The starting design is a 64-residue minibinder that lays two helices against its target, a YceI family protein from Comamonadaceae.

Target sequence: MTQTLALLSAAALGCSLAPAAWAQQNLLAQHSRIEFTFEQLGVPVTGHFKAFEGEIALKLDELPASRLRLDVDTGSATLGDAQTDAELRKAAWFDTAAFPKARFALDKLQATGKNEYQAHGTLTIKNISHPVQAPVRLEAANGHAMARGSFTIERLSYQVGSGEWSDTSVVANPVRVQFQLAIEGLNPAQ

Starting design: SEEEEKKEAYIDMLNWLITFLEKLIKRLKKLMEDGDGNSEEIEKRIKHIEKVIKKIEEILEFLQ

Every structure and binding effect described here is computed, not measured.

Helix 1 supplies most of the interface. Its Met13, Trp16 and Leu17 gather around target Trp165, Phe20 rests among target Gln40, Val45, Leu79 and Thr84, and Lys23 forms a salt bridge with target Asp81. Helix 2 covers target Leu41 and Val43. Each variant makes a pair of changes to the parent, the best design so far, so its outcome belongs to the pair.

## Positions 10 and 27

What do Y10V and R27L do together? Predicted affinity falls. Tyr10 only grazes the target, while Arg27 hydrogen-bonds to the backbone of target Leu79. A leucine side chain cannot make that bond, a possible cause, though the variant cannot be placed reliably.

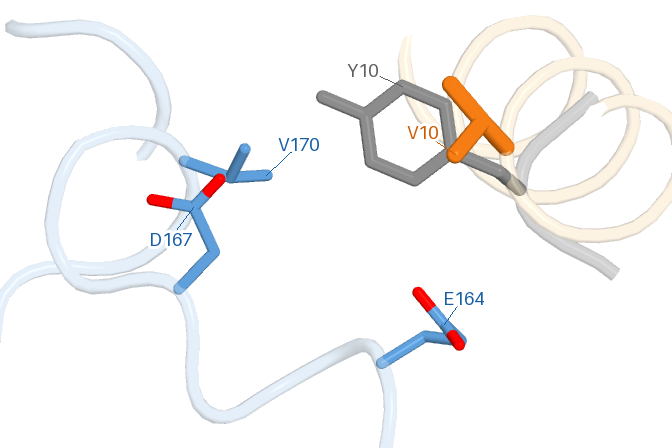
Y10V near target Glu164, Asp167 and Val170, with the old side chain gray, the new one orange and target residues blue. Throughout, dashed lines are the polar contacts of just the one model drawn; the text counts only contacts that most of the models share.

## Positions 21 and 23

How do L21Q and K23R fare? Predicted binding is about the same, so the parent stays. Gln21 trades leucine's contact with target Val43 for a hydrogen bond to target Gln40. Arg23 keeps the salt bridge and adds a hydrogen bond to target Gln83. Extra bonds need not bring a net gain.

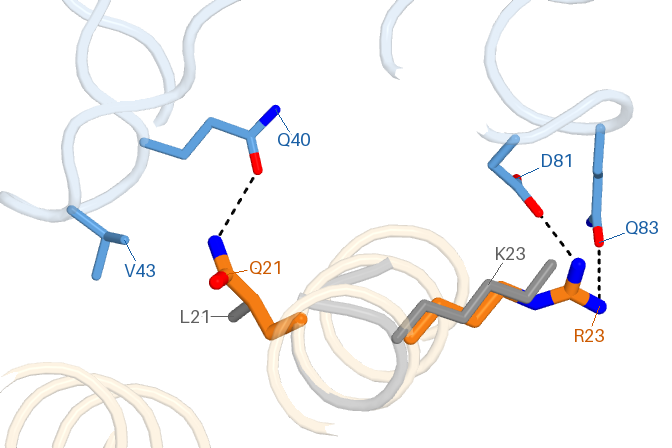
L21Q and K23R with target Gln40, Val43, Asp81 and Gln83.

## Positions 20 and 45

What about F20P with R45L? The pair is predicted to impair binding, and no dependable arrangement emerges. Binder Arg45 only brushes target Pro44, but Phe20 is well surrounded. Proline removes its ring and lacks the backbone hydrogen a helix needs, so it may also distort helix 1.

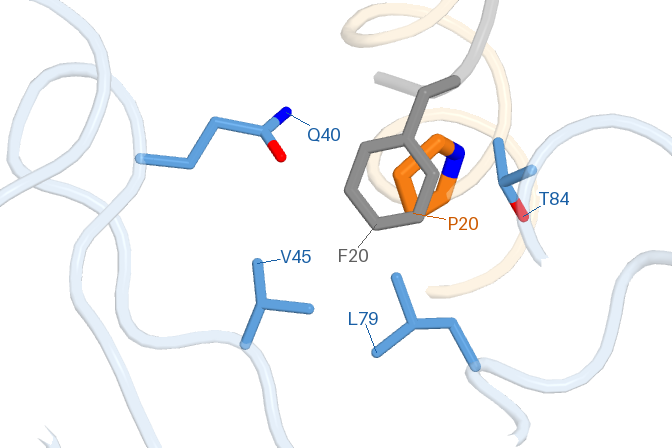
F20P with target Gln40, Val45, Leu79 and Thr84.

## Positions 10 and 24

Where do Y10K and L24Q lead? The modelled interface deteriorates, leaving the binder's placement uncertain. Tyr10 has only glancing contacts, as does Leu24 with target Val43, so the contacts do not explain the loss.

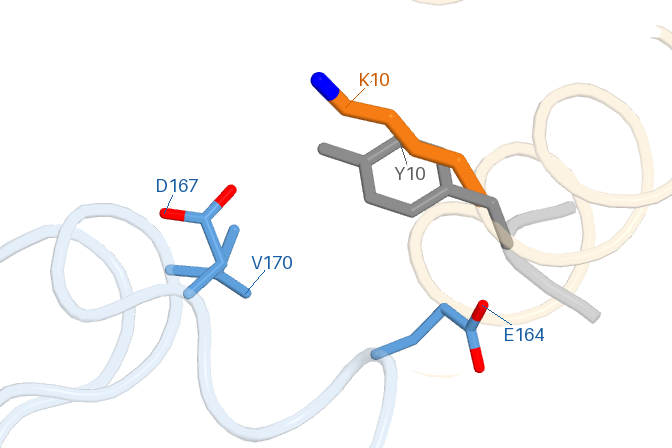
Y10K beside target Glu164, Asp167 and Val170.

## Positions 10 and 16

What follows from Y10N and W16N? This variant is predicted to bind worse and finds no convincing fit. Trp16 spans target Thr84, Glu87 and Trp165, a surface that small, polar asparagine probably cannot cover.

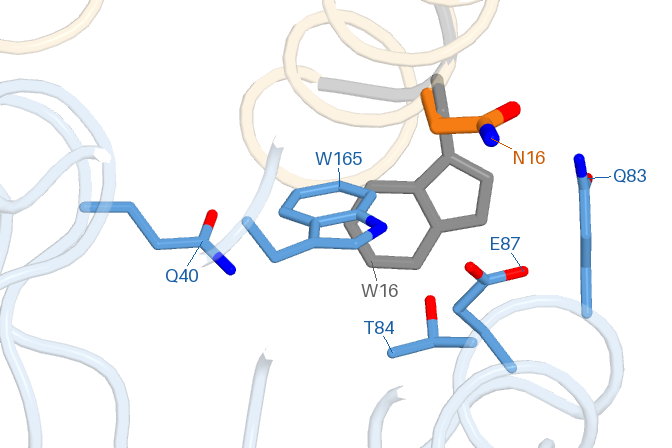
W16N, laid onto the parent's pose, with target Gln40, Gln83, Thr84, Glu87 and Trp165.

## Positions 45 and 49

How does helix 2 take R45L and I49K? They are computed to be unfavorable, with no trustworthy complex. Ile49 lies against target Val43, and putting a charge on that nonpolar patch may be costly.

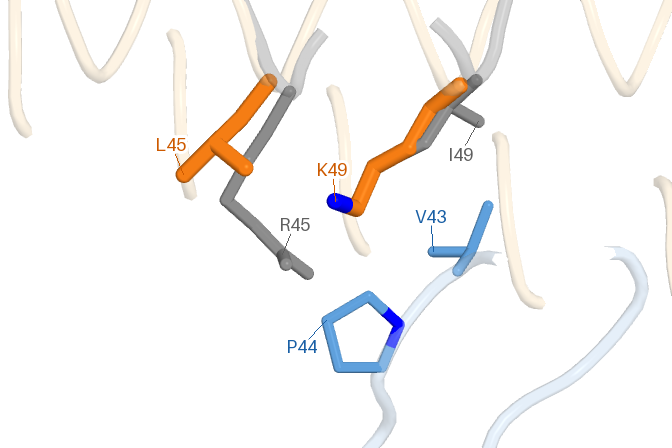
R45L and I49K near target Val43 and Pro44.

## Positions 20 and 45 again

What happens with F20L and R45K? Predicted affinity falls, and the binding geometry is unresolved. Lysine preserves the charge and leucine the nonpolar character, but leucine may fill the space between target Val45 and Thr84 less well than a flat ring.

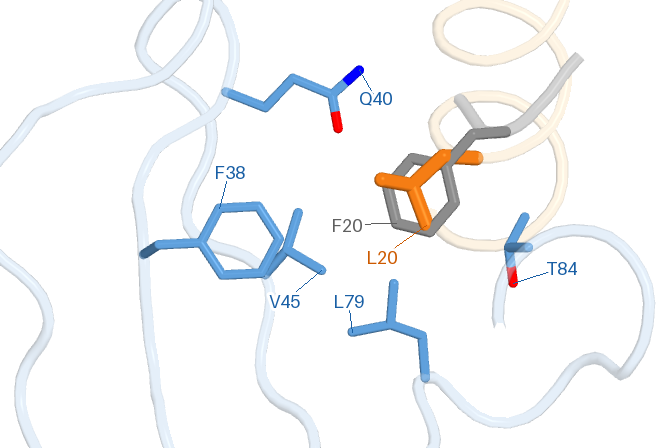
F20L among target Phe38, Gln40, Val45, Leu79 and Thr84.

## Positions 9 and 16

What comes of A9R with W16F? The modelled interface improves greatly, and this variant becomes the parent. Where Ala9 simply touches target Glu164, Arg9 adds a salt bridge. Phe16 retains tryptophan's partners and also meets target Gln83. Elsewhere, Arg27 bonds to the backbone of target Gly80 and Val52 reaches target Val43. Charge pairing and a better-fitting ring could both contribute.

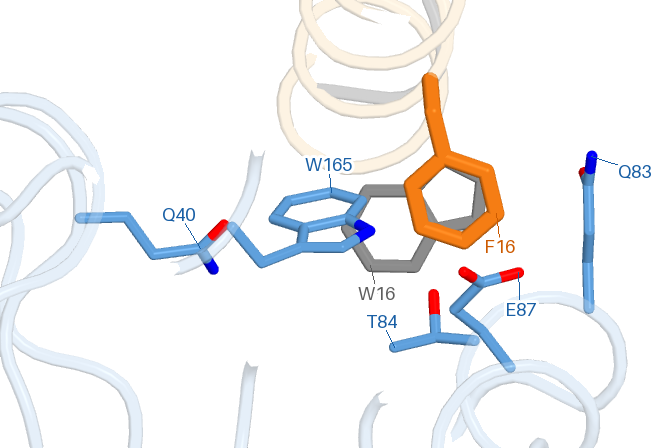
W16F with target Gln40, Gln83, Thr84, Glu87 and Trp165.

## Positions 6 and 23

Do K6R and K23R make a difference? Predicted affinity rises, and both are carried forward. Arg6 skims target Glu164, where Lys6 has no lasting contact. Lys23 in this parent already bonds to target Asp81 and Gln83; Arg23 keeps both bonds and also lies against that glutamine, while Phe20 gains contact with target Asp81. Arginine's broader tip may make a snugger fit.

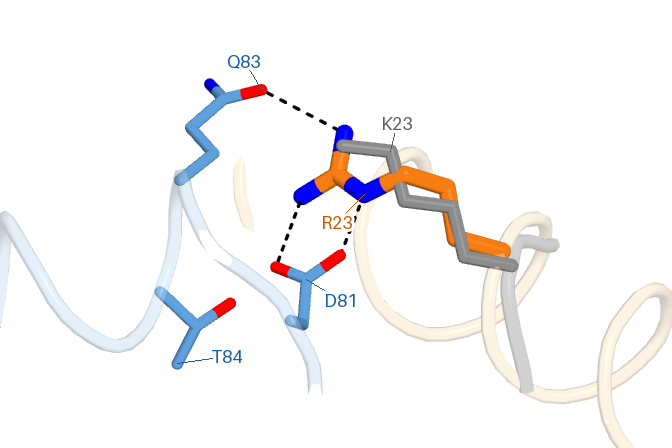
K23R beside target Asp81, Gln83 and Thr84.

## Positions 20 and 21

How do F20G and L21I compare with this parent? The variant is predicted to bind far worse. Gly20 loses all the ring's steady contacts, Ile21 is as peripheral as leucine, and Arg27 loses its bond to target Leu79. Glycine probably leaves a gap and loosens the helix.

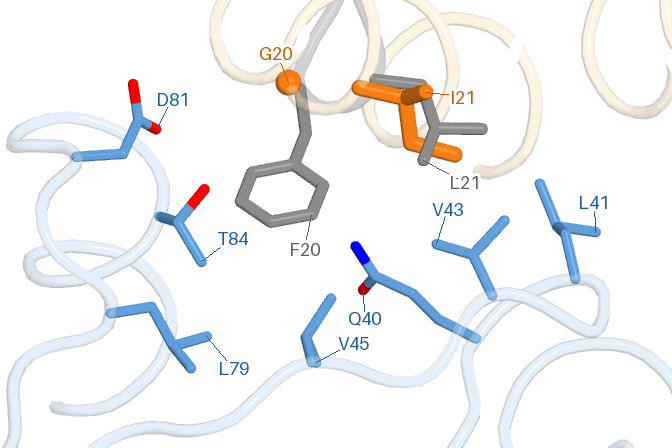
F20G and L21I with target Gln40, Leu41, Val43, Val45, Leu79, Asp81 and Thr84.

## Positions 10 and 27 again

What is the effect of Y10K and R27K? The modelled interface deteriorates sharply. Tyr10 now hydrogen-bonds to target Asp167, whereas Lys10 merely grazes target Glu164. Lys27 bonds to the target backbone at Gly80 instead of Leu79. A positive charge near acidic residues seems no substitute for specific bonds.

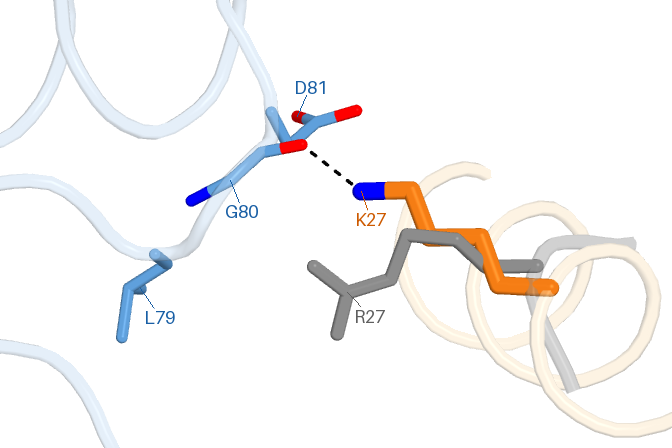
R27K near target Leu79, Gly80 and Asp81.

## Positions 13 and 52

And M13I with V52H? They are computed to be strongly unfavorable, with no reliable placement. Flexible Met13 fits against target Glu164, Trp165 and Val170, while Val52 covers target Leu41 and Val43. Branched isoleucine may fit the first site poorly, and polar histidine the second.

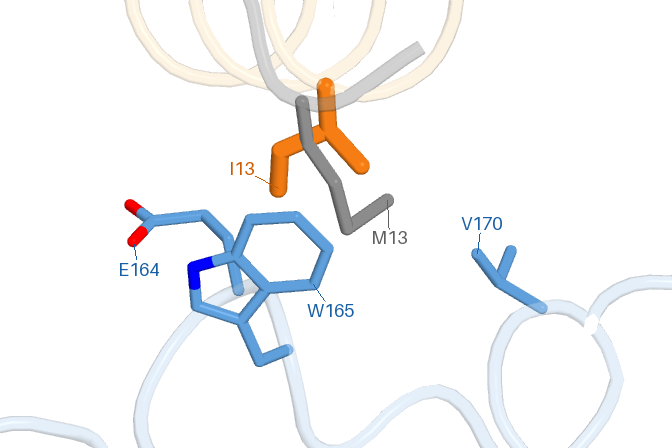
M13I with target Glu164, Trp165 and Val170.

## Positions 16 and 23

Which way do F16M and R23K move the design? Predicted affinity falls steeply. Met16 keeps target Glu87 and Trp165 but loses Thr84. Lys23 keeps the salt bridge but loses target Gln83. Both changes thin the contact with the same target helix, a plausible cause.

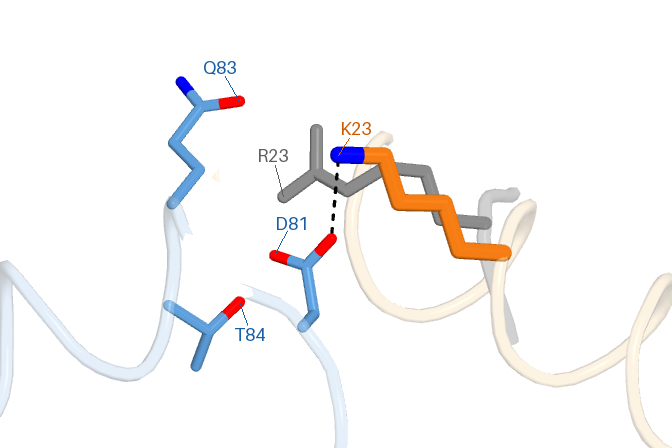
R23K beside target Asp81, Gln83 and Thr84.

## Positions 20 and 52

What do F20M and V52Y bring? They are predicted to impair binding severely, and the complex is poorly defined. Methionine lacks the rigid face that Phe20 presents to the target, and tyrosine may be too bulky for valine's place against target Leu41 and Val43.

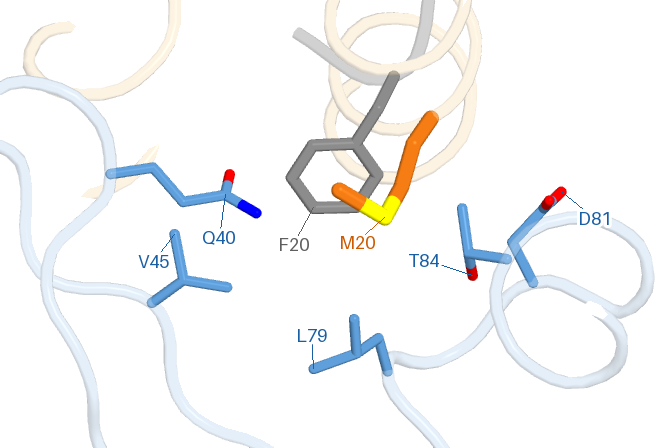
F20M among target Gln40, Val45, Leu79, Asp81 and Thr84.

## Positions 16 and 27

How do the tyrosines of F16Y and R27Y fare? The variant is predicted to bind much worse, with no credible pose. The added hydroxyl may be awkward where Phe16 meets target Thr84, Glu87 and Trp165, and Tyr27 may miss arginine's bond to the target backbone.

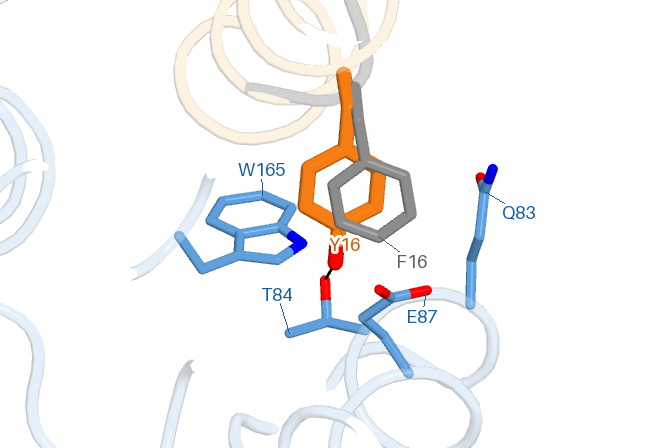
F16Y with target Gln83, Thr84, Glu87 and Trp165.

## Positions 20 and 24

What if F20Y comes with L24Q? The modelled interface deteriorates. Tyr20 keeps target Val45, Asp81 and Thr84 but loses Gln40. Gln24 gives up leucine's faint touch on target Val43, and Arg27 loses its bond to target Leu79. The hydroxyl may shift how the ring sits.

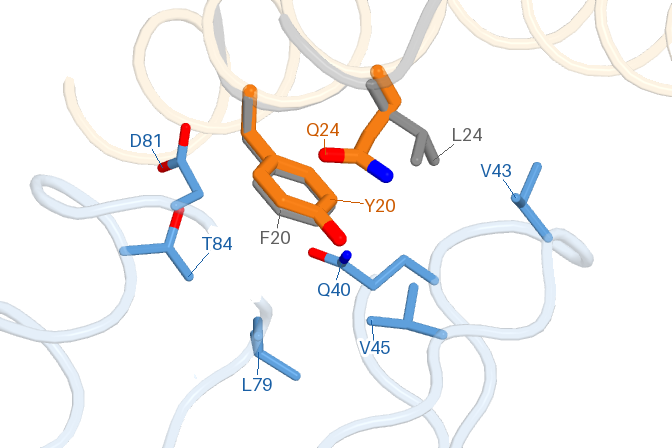
F20Y and L24Q with target Gln40, Val43, Val45, Leu79, Asp81 and Thr84.

## Positions 20 and 23

And if F20Y comes with R23Q? This pair is computed to be highly unfavorable. Tyr20 touches target Leu79 but loses Gln40 and Asp81. Neutral Gln23 forfeits both the salt bridge to target Asp81 and the bond to target Gln83, which may explain the larger drop.

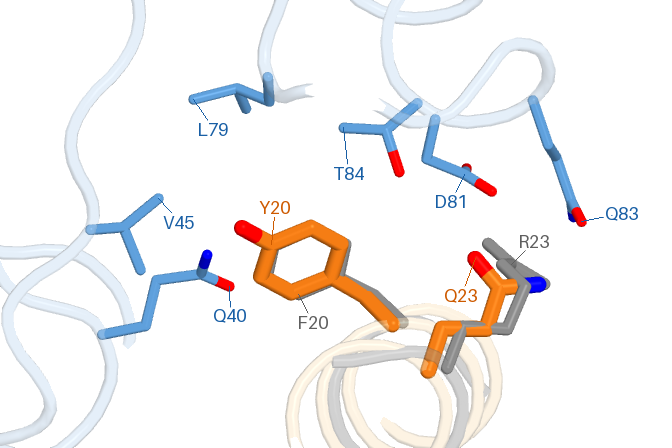
F20Y and R23Q with target Gln40, Val45, Leu79, Asp81, Gln83 and Thr84.

## Positions 21 and 45

What results from L21K and R45Y? They are predicted to improve binding, and both are kept. Leu21 hardly reaches target Val43 in the parent; Lys21 lies against it and hydrogen-bonds to target Gln40. Tyr45 preserves arginine's bond to the backbone of target Pro44 and also covers target Val43. Each offers a nonpolar body with a polar tip, which seems to suit this mixed surface.

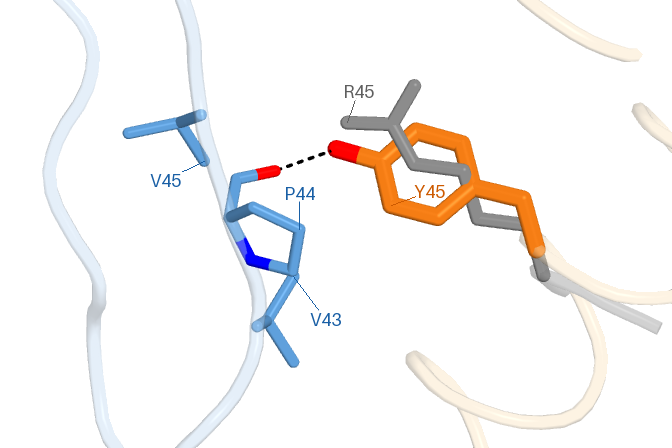
R45Y beside target Val43, Pro44 and Val45.

## What this target wants

The best design carries K6R, A9R, W16F, L21K, K23R and R45Y. It is predicted to bind far better than the start, and its interface is modelled with confidence.

Final design: SEEEERKERYIDMLNFLITFKERLIKRLKKLMEDGDGNSEEIEKYIKHIEKVIKKIEEILEFLQ

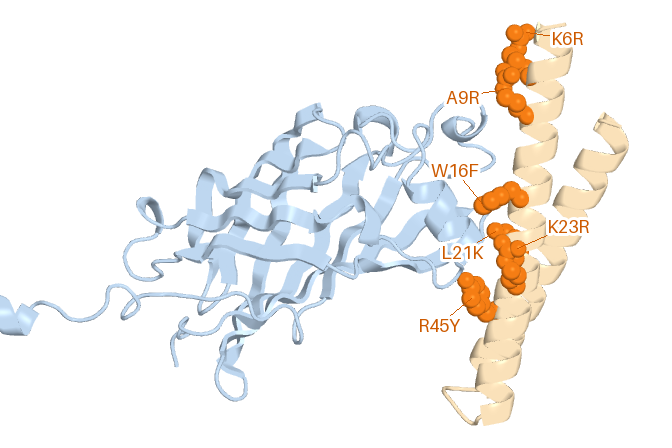
The final complex, with the target pale blue, the binder pale orange and side chains that differ from the start as orange spheres.

Although no change is tested alone, the predictions favor a nonpolar center on helix 1: Met13, Phe16 and Leu17 around target Trp165, and Phe20 between target Val45 and Thr84. Around it they favor well-placed polar partners: Arg9 for target Glu164, Tyr10 for target Asp167, Arg23 for target Asp81 and Gln83, and Arg27 for the target backbone at Leu79 and Gly80. Along the target stretch from Gln40 to Pro44, they favor Lys21 and Tyr45, which combine packing with hydrogen bonds, beside nonpolar Val52 and Ile56.

The predictions disfavor every variant that replaces Phe20 or Tyr10. They also argue against asparagine, methionine or tyrosine at binder position 16, losing the charge at 23, replacing Arg27, and putting charged or bulky side chains at 49 and 52.